# A nanobody against a bacterial acetamidase, mutation by mutation

Target, a bacterial acetamidase (possibly one domain of it): MQARSDAKGYFVHTALGPDLMTNAKNAVRGVIDWLVREKDLSREDAYVLCSLAVDLKISQIVDAPNWGVSAYLALSVFTK

Starting nanobody (VHH): EVQLVESGGGLVQAGGSLRLSCVASGIGFLGRVMAWYRQPPGNERDWVATILNEKTKYADSVKGRFTVSRDNAKNTLYLQMNSLEPEDTATYYCWDLVKKIWGQGTLVTVSS

This is the structural model for those sequences.
């Protein structure tokens, strides 16, 4: 997990492992789970919101095979 | 308080087109995550499309036929439905994902 202070204003979930595509899917899955749990979204709405609003970053690539992908969702989508 | 009112439903022949509208009172659509859902007779409500700003996503069953857009000056969300099929028959609802507000629905009937 590699979330940093420069992620202020975001919910961030990071997945680590040897396959970047799997890591990306798991990072997004973590945001979906948070949306369902903490924002009371249906899983379908959470999935669609993530497809529209989540930014993915490769957050660790230096030490193969332990690569990281982080999913960022701006908290501003929930203002007012 | 926010209220959502859909309109534009009606009876249309297969292959035809309709444009649905969803008007918001009280608060504009800018920056809001808005969706269209539909409920076929005797069935559960199905997701159709979602829009956030300029980004849209569609259910596979409507891709290429339906388009979501909005007019922020009129506080109106649109669903343009082309190449309609009998399976598109449903009550269509707009949905504010964050505020958890449904409209009252507008009925679309597609005859063969």
């Amino acid at each position: 997990m590699q979330a940093r202070s420069d992620a202020k204003g975001y919910f961030v979930h990071t997945a680590l492992g040897p396959d970047l595509m799997t890591n990306a899917k798991n990072a997004v899955r973590g945001v979906i789970d948070w949306l369902v749990r903490e924002k009371d979204l249906s899983r379908e709405d959470a999935y669609v919101l993530c497809s529209l609003a989540v930014d993915l970053k490769i957050s660790q690539i230096v030490d193969a095979p332990n690569w990281g992908v982080s999913a960022y969702l701006a908290l501003s989508v929930f203002t007012k | 308080e926010v209220q959502l009112v859909e309109s534009g439903g009606g009876l249309v022949q297969a292959g035809g087109s309709l444009r649905l509208s969803c008007v918001a009172s009280g608060i504009g659509f800018l920056g809001r995550v808005m969706a269209w859902y539909r409920q076929p007779p005797g069935n559960e409500r199905d997701w159709v499309a979602t829009i956030l700003n300029e980004k849209t996503k569609y259910a596979d069953s409507v891709k290429g036929r339906f388009t979501v857009s909005r007019d922020n000056a009129k506080n109106t969300l649109y669903l343009q439905m082309n190449s309609l099929e009998p399976e598109d028959t449903a009550t269509y609802y707009c949905w504010d994902l964050v505020k958890k507000i449904w409209g009252q629905g507008t009925l679309v009937t597609v005859s063969s």

The target site comprises helical residues Lys39, Glu44, Asp45, Val48, Leu49, Ser51 to Ala53 and Ser76 to Phe78, plus loop residues Asp40 to Ser42, Thr79 and Lys80. The nanobody's CDR2 faces the hydrophobic patch around target Val48 and Leu52, while CDR3 spans target Asp40, Asp45 and Phe78. Numbering is sequential along each chain, with no antibody scheme applied.

All structures and effects here are computed from predicted complexes, and none is measured. Every mutation is in the nanobody, and each mutant is compared with the parent sequence, meaning the best design up to that point.

## CDR3 and CDR2 against the target helices

The p.Leu97Lys mutant is expected to be a much weaker binder. Binder Leu97 packs against target Asp45, so a lysine might seem to offer a salt bridge, yet the mutant cannot be placed reliably on the target. Binder Tyr37 and Trp95 already hydrogen-bond to Asp45, and a long, charged chain may disturb that arrangement.

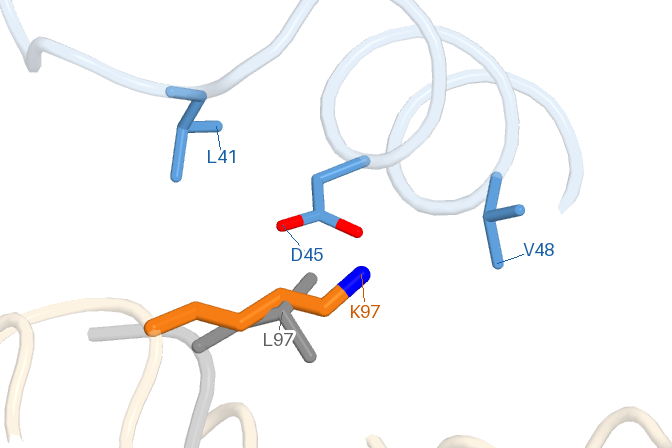
Close-up of p.Leu97Lys with target Leu41, Asp45 and Val48, with the old side chain gray, the new one orange and target residues blue. Dashes in these pictures mark polar contacts in a single prediction; some don't hold up in repeat predictions, and the text doesn't count them.

At the same position, p.Leu97Phe is predicted to be strongly deleterious. Leucine's contact with target Asp45 gives way to an uncertain binding mode. Hydrophobicity alone is apparently insufficient, and the rigid ring may be too bulky.

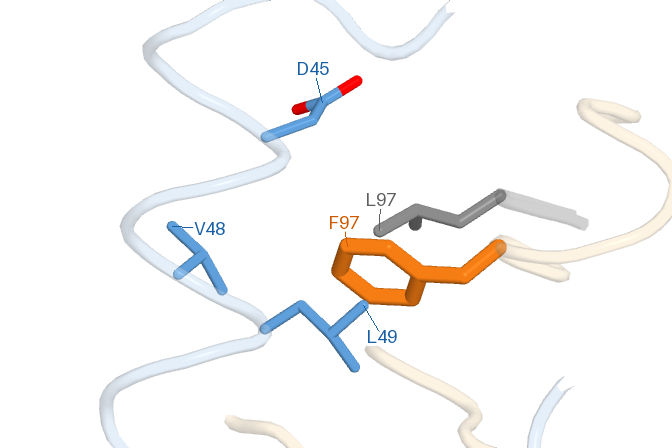
The p.Leu97Phe mutation beside target Asp45, Val48 and Leu49.

In CDR2, p.Leu52Val is predicted to be neutral. Valine keeps the contact with target Leu52 and adds target Leu49. Binder Arg32 gains a hydrogen bond to the target Ser76 backbone and binder Lys57 reaches target Leu52, but binder Lys55 and Lys99 lose their bonds to the target backbone. These changes may cancel, and the parent sequence stays.

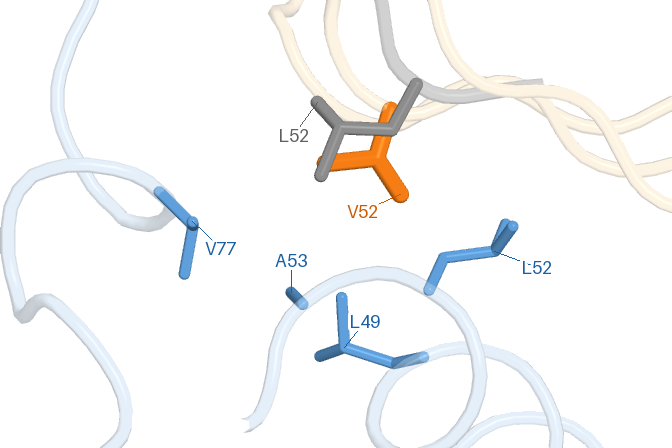
The p.Leu52Val mutation among target Leu49, Leu52, Ala53 and Val77.

The calculation strongly disfavors p.Thr50Phe. Binder Thr50 rests against target Val48 and Leu52, whereas the phenylalanine mutant has no dependable pose. An aromatic ring could suit that patch chemically, but there is probably too little room.

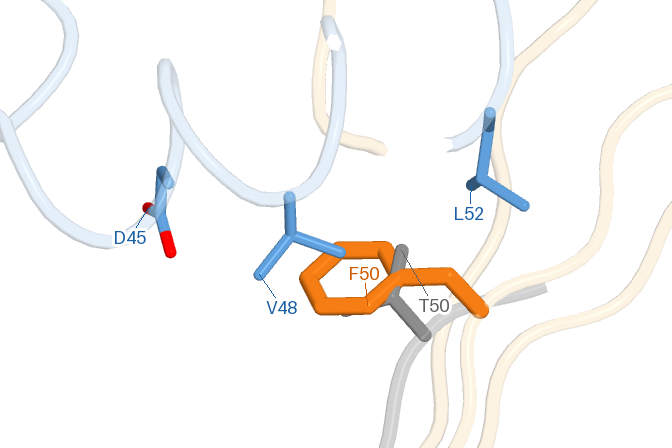
The p.Thr50Phe mutation facing target Asp45, Val48 and Leu52.

Back in CDR3, p.Lys100Val is predicted to impair binding severely. Binder Lys100 hydrogen-bonds to the backbone of target Lys39 and Asp40 and lies against Asp40. Valine has no side-chain donor to replace those bonds, which may be why no convincing complex emerges.

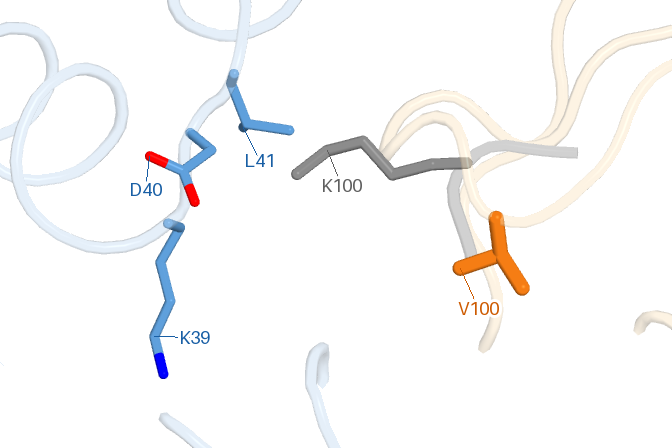
The p.Lys100Val mutant laid onto the earlier design's pose, with target Lys39, Asp40 and Leu41.

The p.Lys55Val mutation is expected to give a far weaker binder. Valine still touches target Leu52 but lacks lysine's hydrogen bond to its backbone. Binder Trp47 also loses target Glu44, Lys57 loses target Val48, and Lys99 loses its bond to target Lys80. Lysine's reach and polar tip may help seat the wider interface.

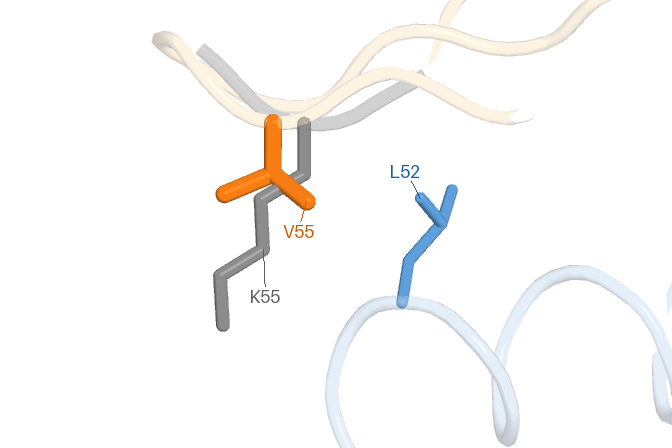
The p.Lys55Val mutation next to target Leu52.

Next, p.Thr50Val is predicted to be highly deleterious. Valine is nearly the shape of threonine and keeps both target Val48 and Leu52, and only the contact of binder Lys57 with Val48 disappears. That hardly explains so large an effect. The threonine hydroxyl may matter, although it shows no hydrogen bond to the target.

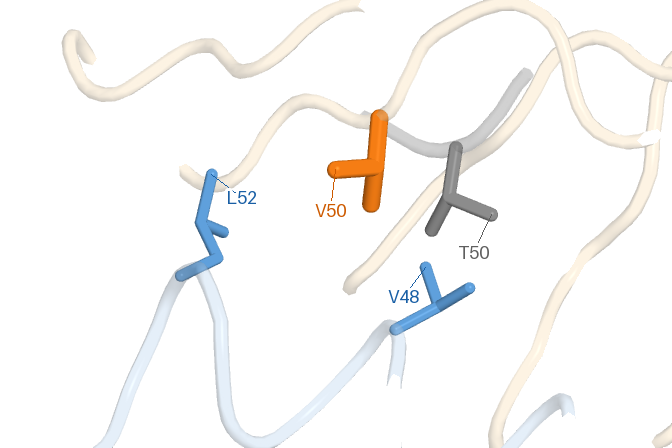
The p.Thr50Val mutation against target Val48 and Leu52.

## CDR1 and the CDR2 face

The CDR1 mutation p.Phe29Ser is predicted to improve binding. Neither residue touches the target consistently, so the effect is probably indirect, perhaps through the way the loop settles. Binder Arg32 gains a hydrogen bond to the target Ser76 backbone and binder Leu52 adds target Ala53 and Val77, while binder Lys99 loses its bond to target Lys80. This mutant becomes the parent sequence.

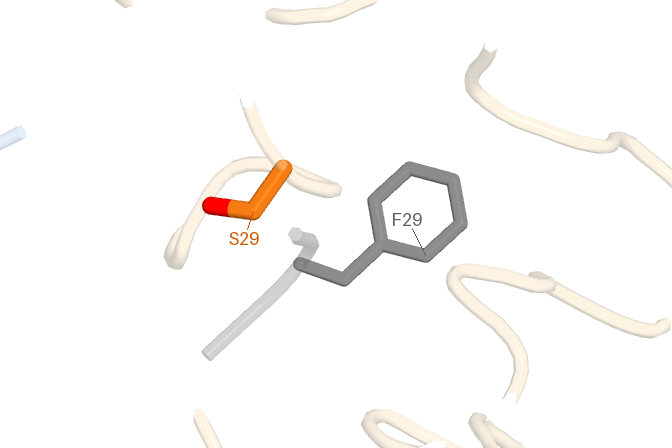
The p.Phe29Ser mutation, with the old binder laid onto the new pose and no target residue near enough to draw.

On this background, p.Thr50Leu is heavily disfavored by the calculation. Leucine retains target Val48 and Leu52, and binder Leu97 picks up target Leu41, but binder Lys57 loses both Val48 and Leu52. With phenylalanine and valine also disfavored, position 50 seems to need a side chain that is both small and polar.

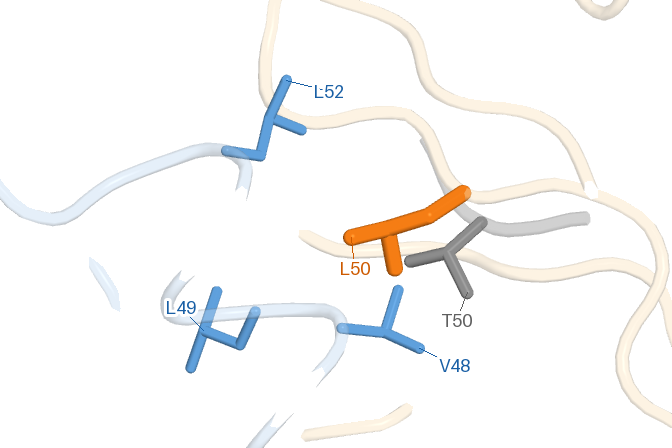
The p.Thr50Leu mutation with target Val48, Leu49 and Leu52.

The p.Lys55Pro mutant is expected to be a weaker binder. In the current parent sequence, binder Lys55 packs against target Leu52, which proline only grazes. Like valine, proline is short and has no side-chain donor, and it may also constrain the loop.

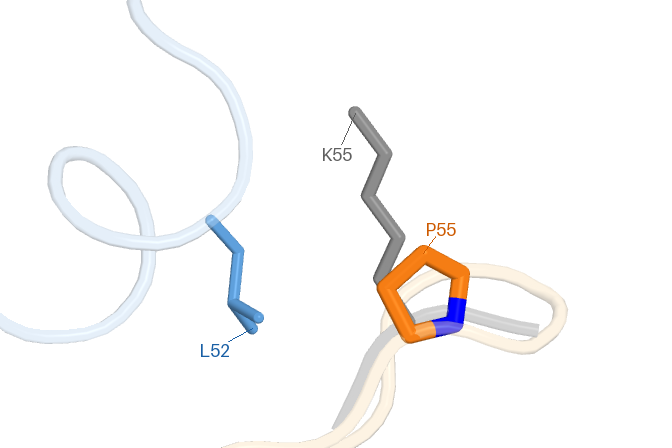
The p.Lys55Pro mutation near target Leu52.

The calculation favors p.Gly31Ser. Neither glycine nor serine has a lasting target contact, and the only change elsewhere is that binder Val33 leaves target Leu49, so contacts do not explain the gain. Serine might restrain a flexible loop while adding little bulk. It joins Ser29 in the parent sequence.

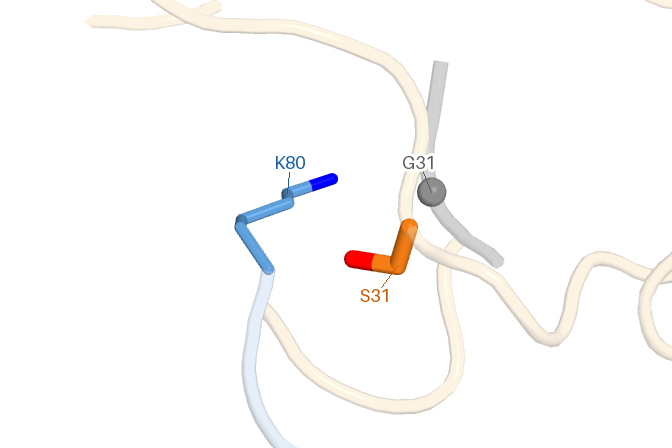
The p.Gly31Ser mutation near target Lys80.

Changing that residue again, p.Ser31Ile is predicted to impair binding. Isoleucine also finds no stable target partner, although binder Lys100 gains packing against target Leu41. A bulky hydrophobic group with nothing to bury against may suit this loop less well than serine, which is retained.

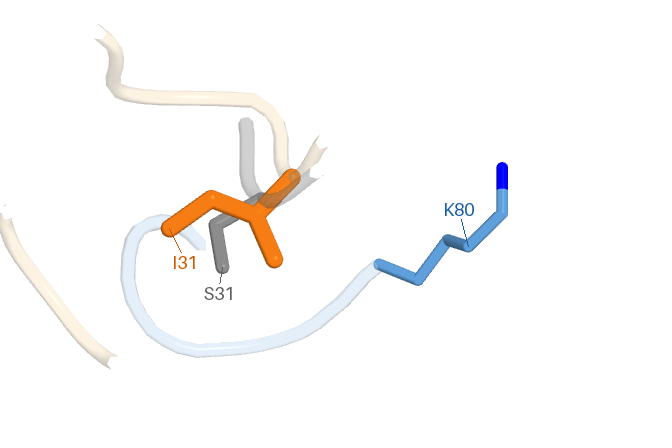
The p.Ser31Ile mutation alongside target Lys80.

## Contact and flanking positions across the loops

In CDR3, p.Leu97Arg is expected to make a much weaker binder. Leucine's packing against target Asp45 is replaced by a poorly defined complex, despite arginine's complementary charge. Together with lysine and phenylalanine, this suggests that the space fits leucine and resists longer or bulkier groups.

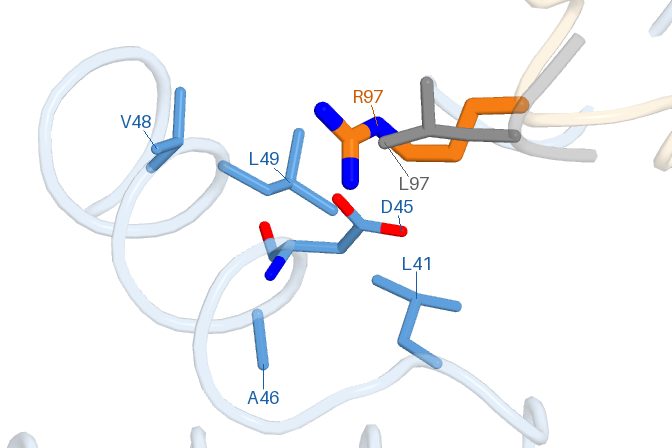
The p.Leu97Arg mutation among target Leu41, Asp45, Ala46, Val48 and Leu49.

For p.Asn53Phe in CDR2, the predicted effect is neutral. Neither side chain engages the target steadily, though binder Arg32 adds a contact with target Thr79. The ring probably sits too far away to contribute, and it is not adopted.

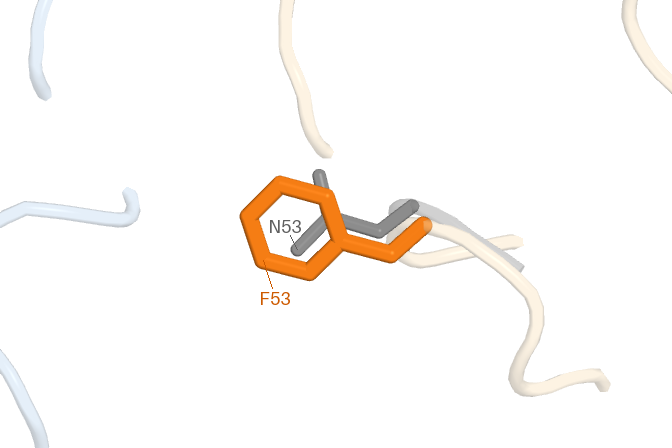
The p.Asn53Phe mutation, with no target residue close enough to be drawn.

The calculation neither favors nor disfavors p.Lys100His. Histidine keeps the hydrogen bond to the target Lys39 backbone and packs against Asp40 instead of bonding to it, while binder Arg32 gains target Val77. Compared with valine, this suggests that donating a hydrogen bond matters more than a full positive charge. The parent sequence keeps lysine.

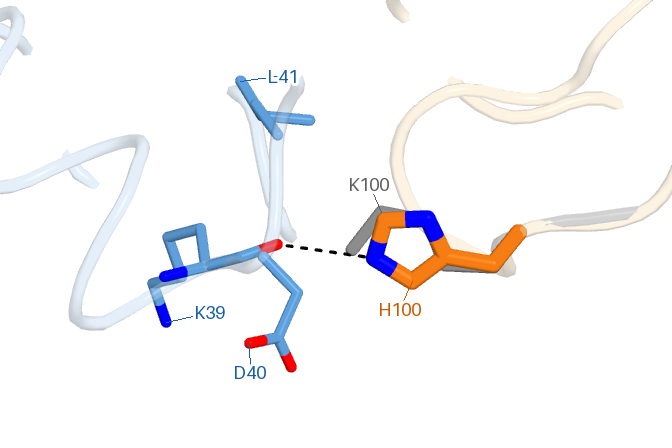
The p.Lys100His mutation beside target Lys39, Asp40 and Leu41.

The p.Leu52Ile mutation is predicted to be deleterious. Isoleucine holds target Leu52 and Val77 but loses Ala53, and binder Val33 regains target Leu49. Leucine's shape may fit this patch better. Branching near the backbone is not a sufficient explanation, since valine is neutral here, albeit in an earlier parent sequence.

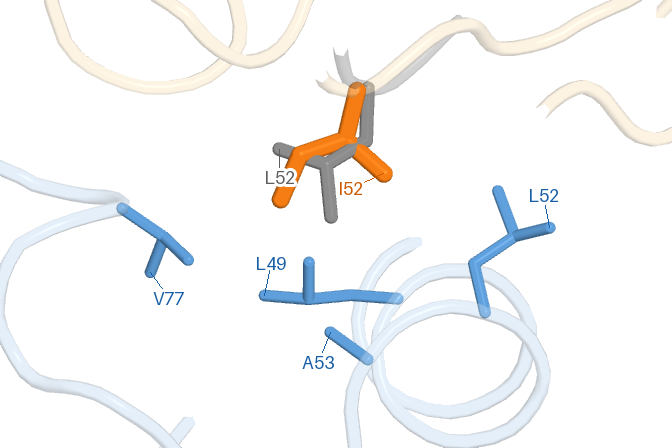
The p.Leu52Ile mutation among target Leu49, Leu52, Ala53 and Val77.

In CDR1, p.Leu30Ile is predicted to be neutral. Neither isomer maintains a target contact and nothing changes elsewhere, so their difference in shape seems unimportant here. Leucine stays.

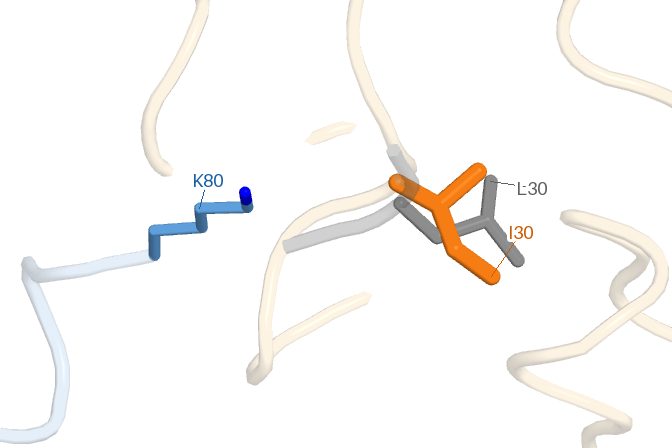
The p.Leu30Ile mutation near target Lys80.

## The whole interface

The best design is p.Phe29Ser+p.Gly31Ser. It has a confidently modelled interface and is expected to be a much stronger binder than the starting nanobody.

Its sequence is: EVQLVESGGGLVQAGGSLRLSCVASGIGSLSRVMAWYRQPPGNERDWVATILNEKTKYADSVKGRFTVSRDNAKNTLYLQMNSLEPEDTATYYCWDLVKKIWGQGTLVTVSS

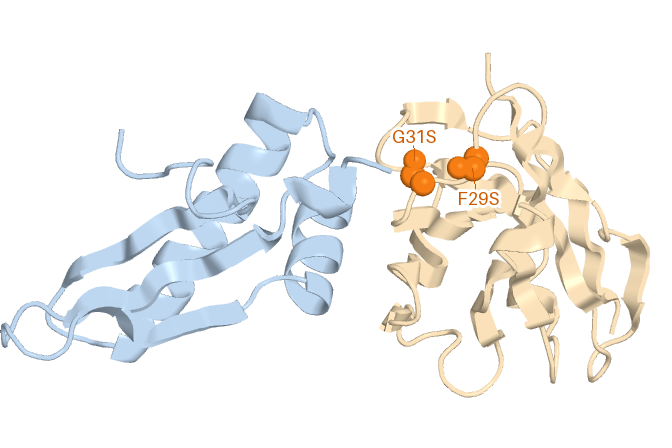
The whole final complex, with the target pale blue, the binder pale orange and side chains that differ from the start as orange spheres.

For the patch around target Val48 and Leu52, the predictions favor a small, polar threonine at binder position 50 and a long lysine at 55, which bonds to the target Leu52 backbone. Leucine at binder 52 covers target Leu52, Ala53 and Val77, with valine tolerated on the starting background. At target Asp45 they favor leucine at binder 97, and at the target Lys39 and Asp40 backbone a donor at binder 100, either lysine or histidine. In CDR1, serines at 29 and 31 are favored, apparently indirectly.

Other modelled contacts are never tested by mutation. Binder Tyr37 and Trp95 hydrogen-bond to target Asp45, and binder Arg32 to the target Ser76 backbone. Binder Trp47 covers target Glu44 and Val48, binder Lys57 lies along target Val48, Ser51 and Leu52, and binder Val98 meets target Phe78.

The predictions argue against long basic or aromatic residues at binder 97, hydrophobic replacements at 50, short nonpolar residues at 55 or 100, and isoleucine at 31 or 52.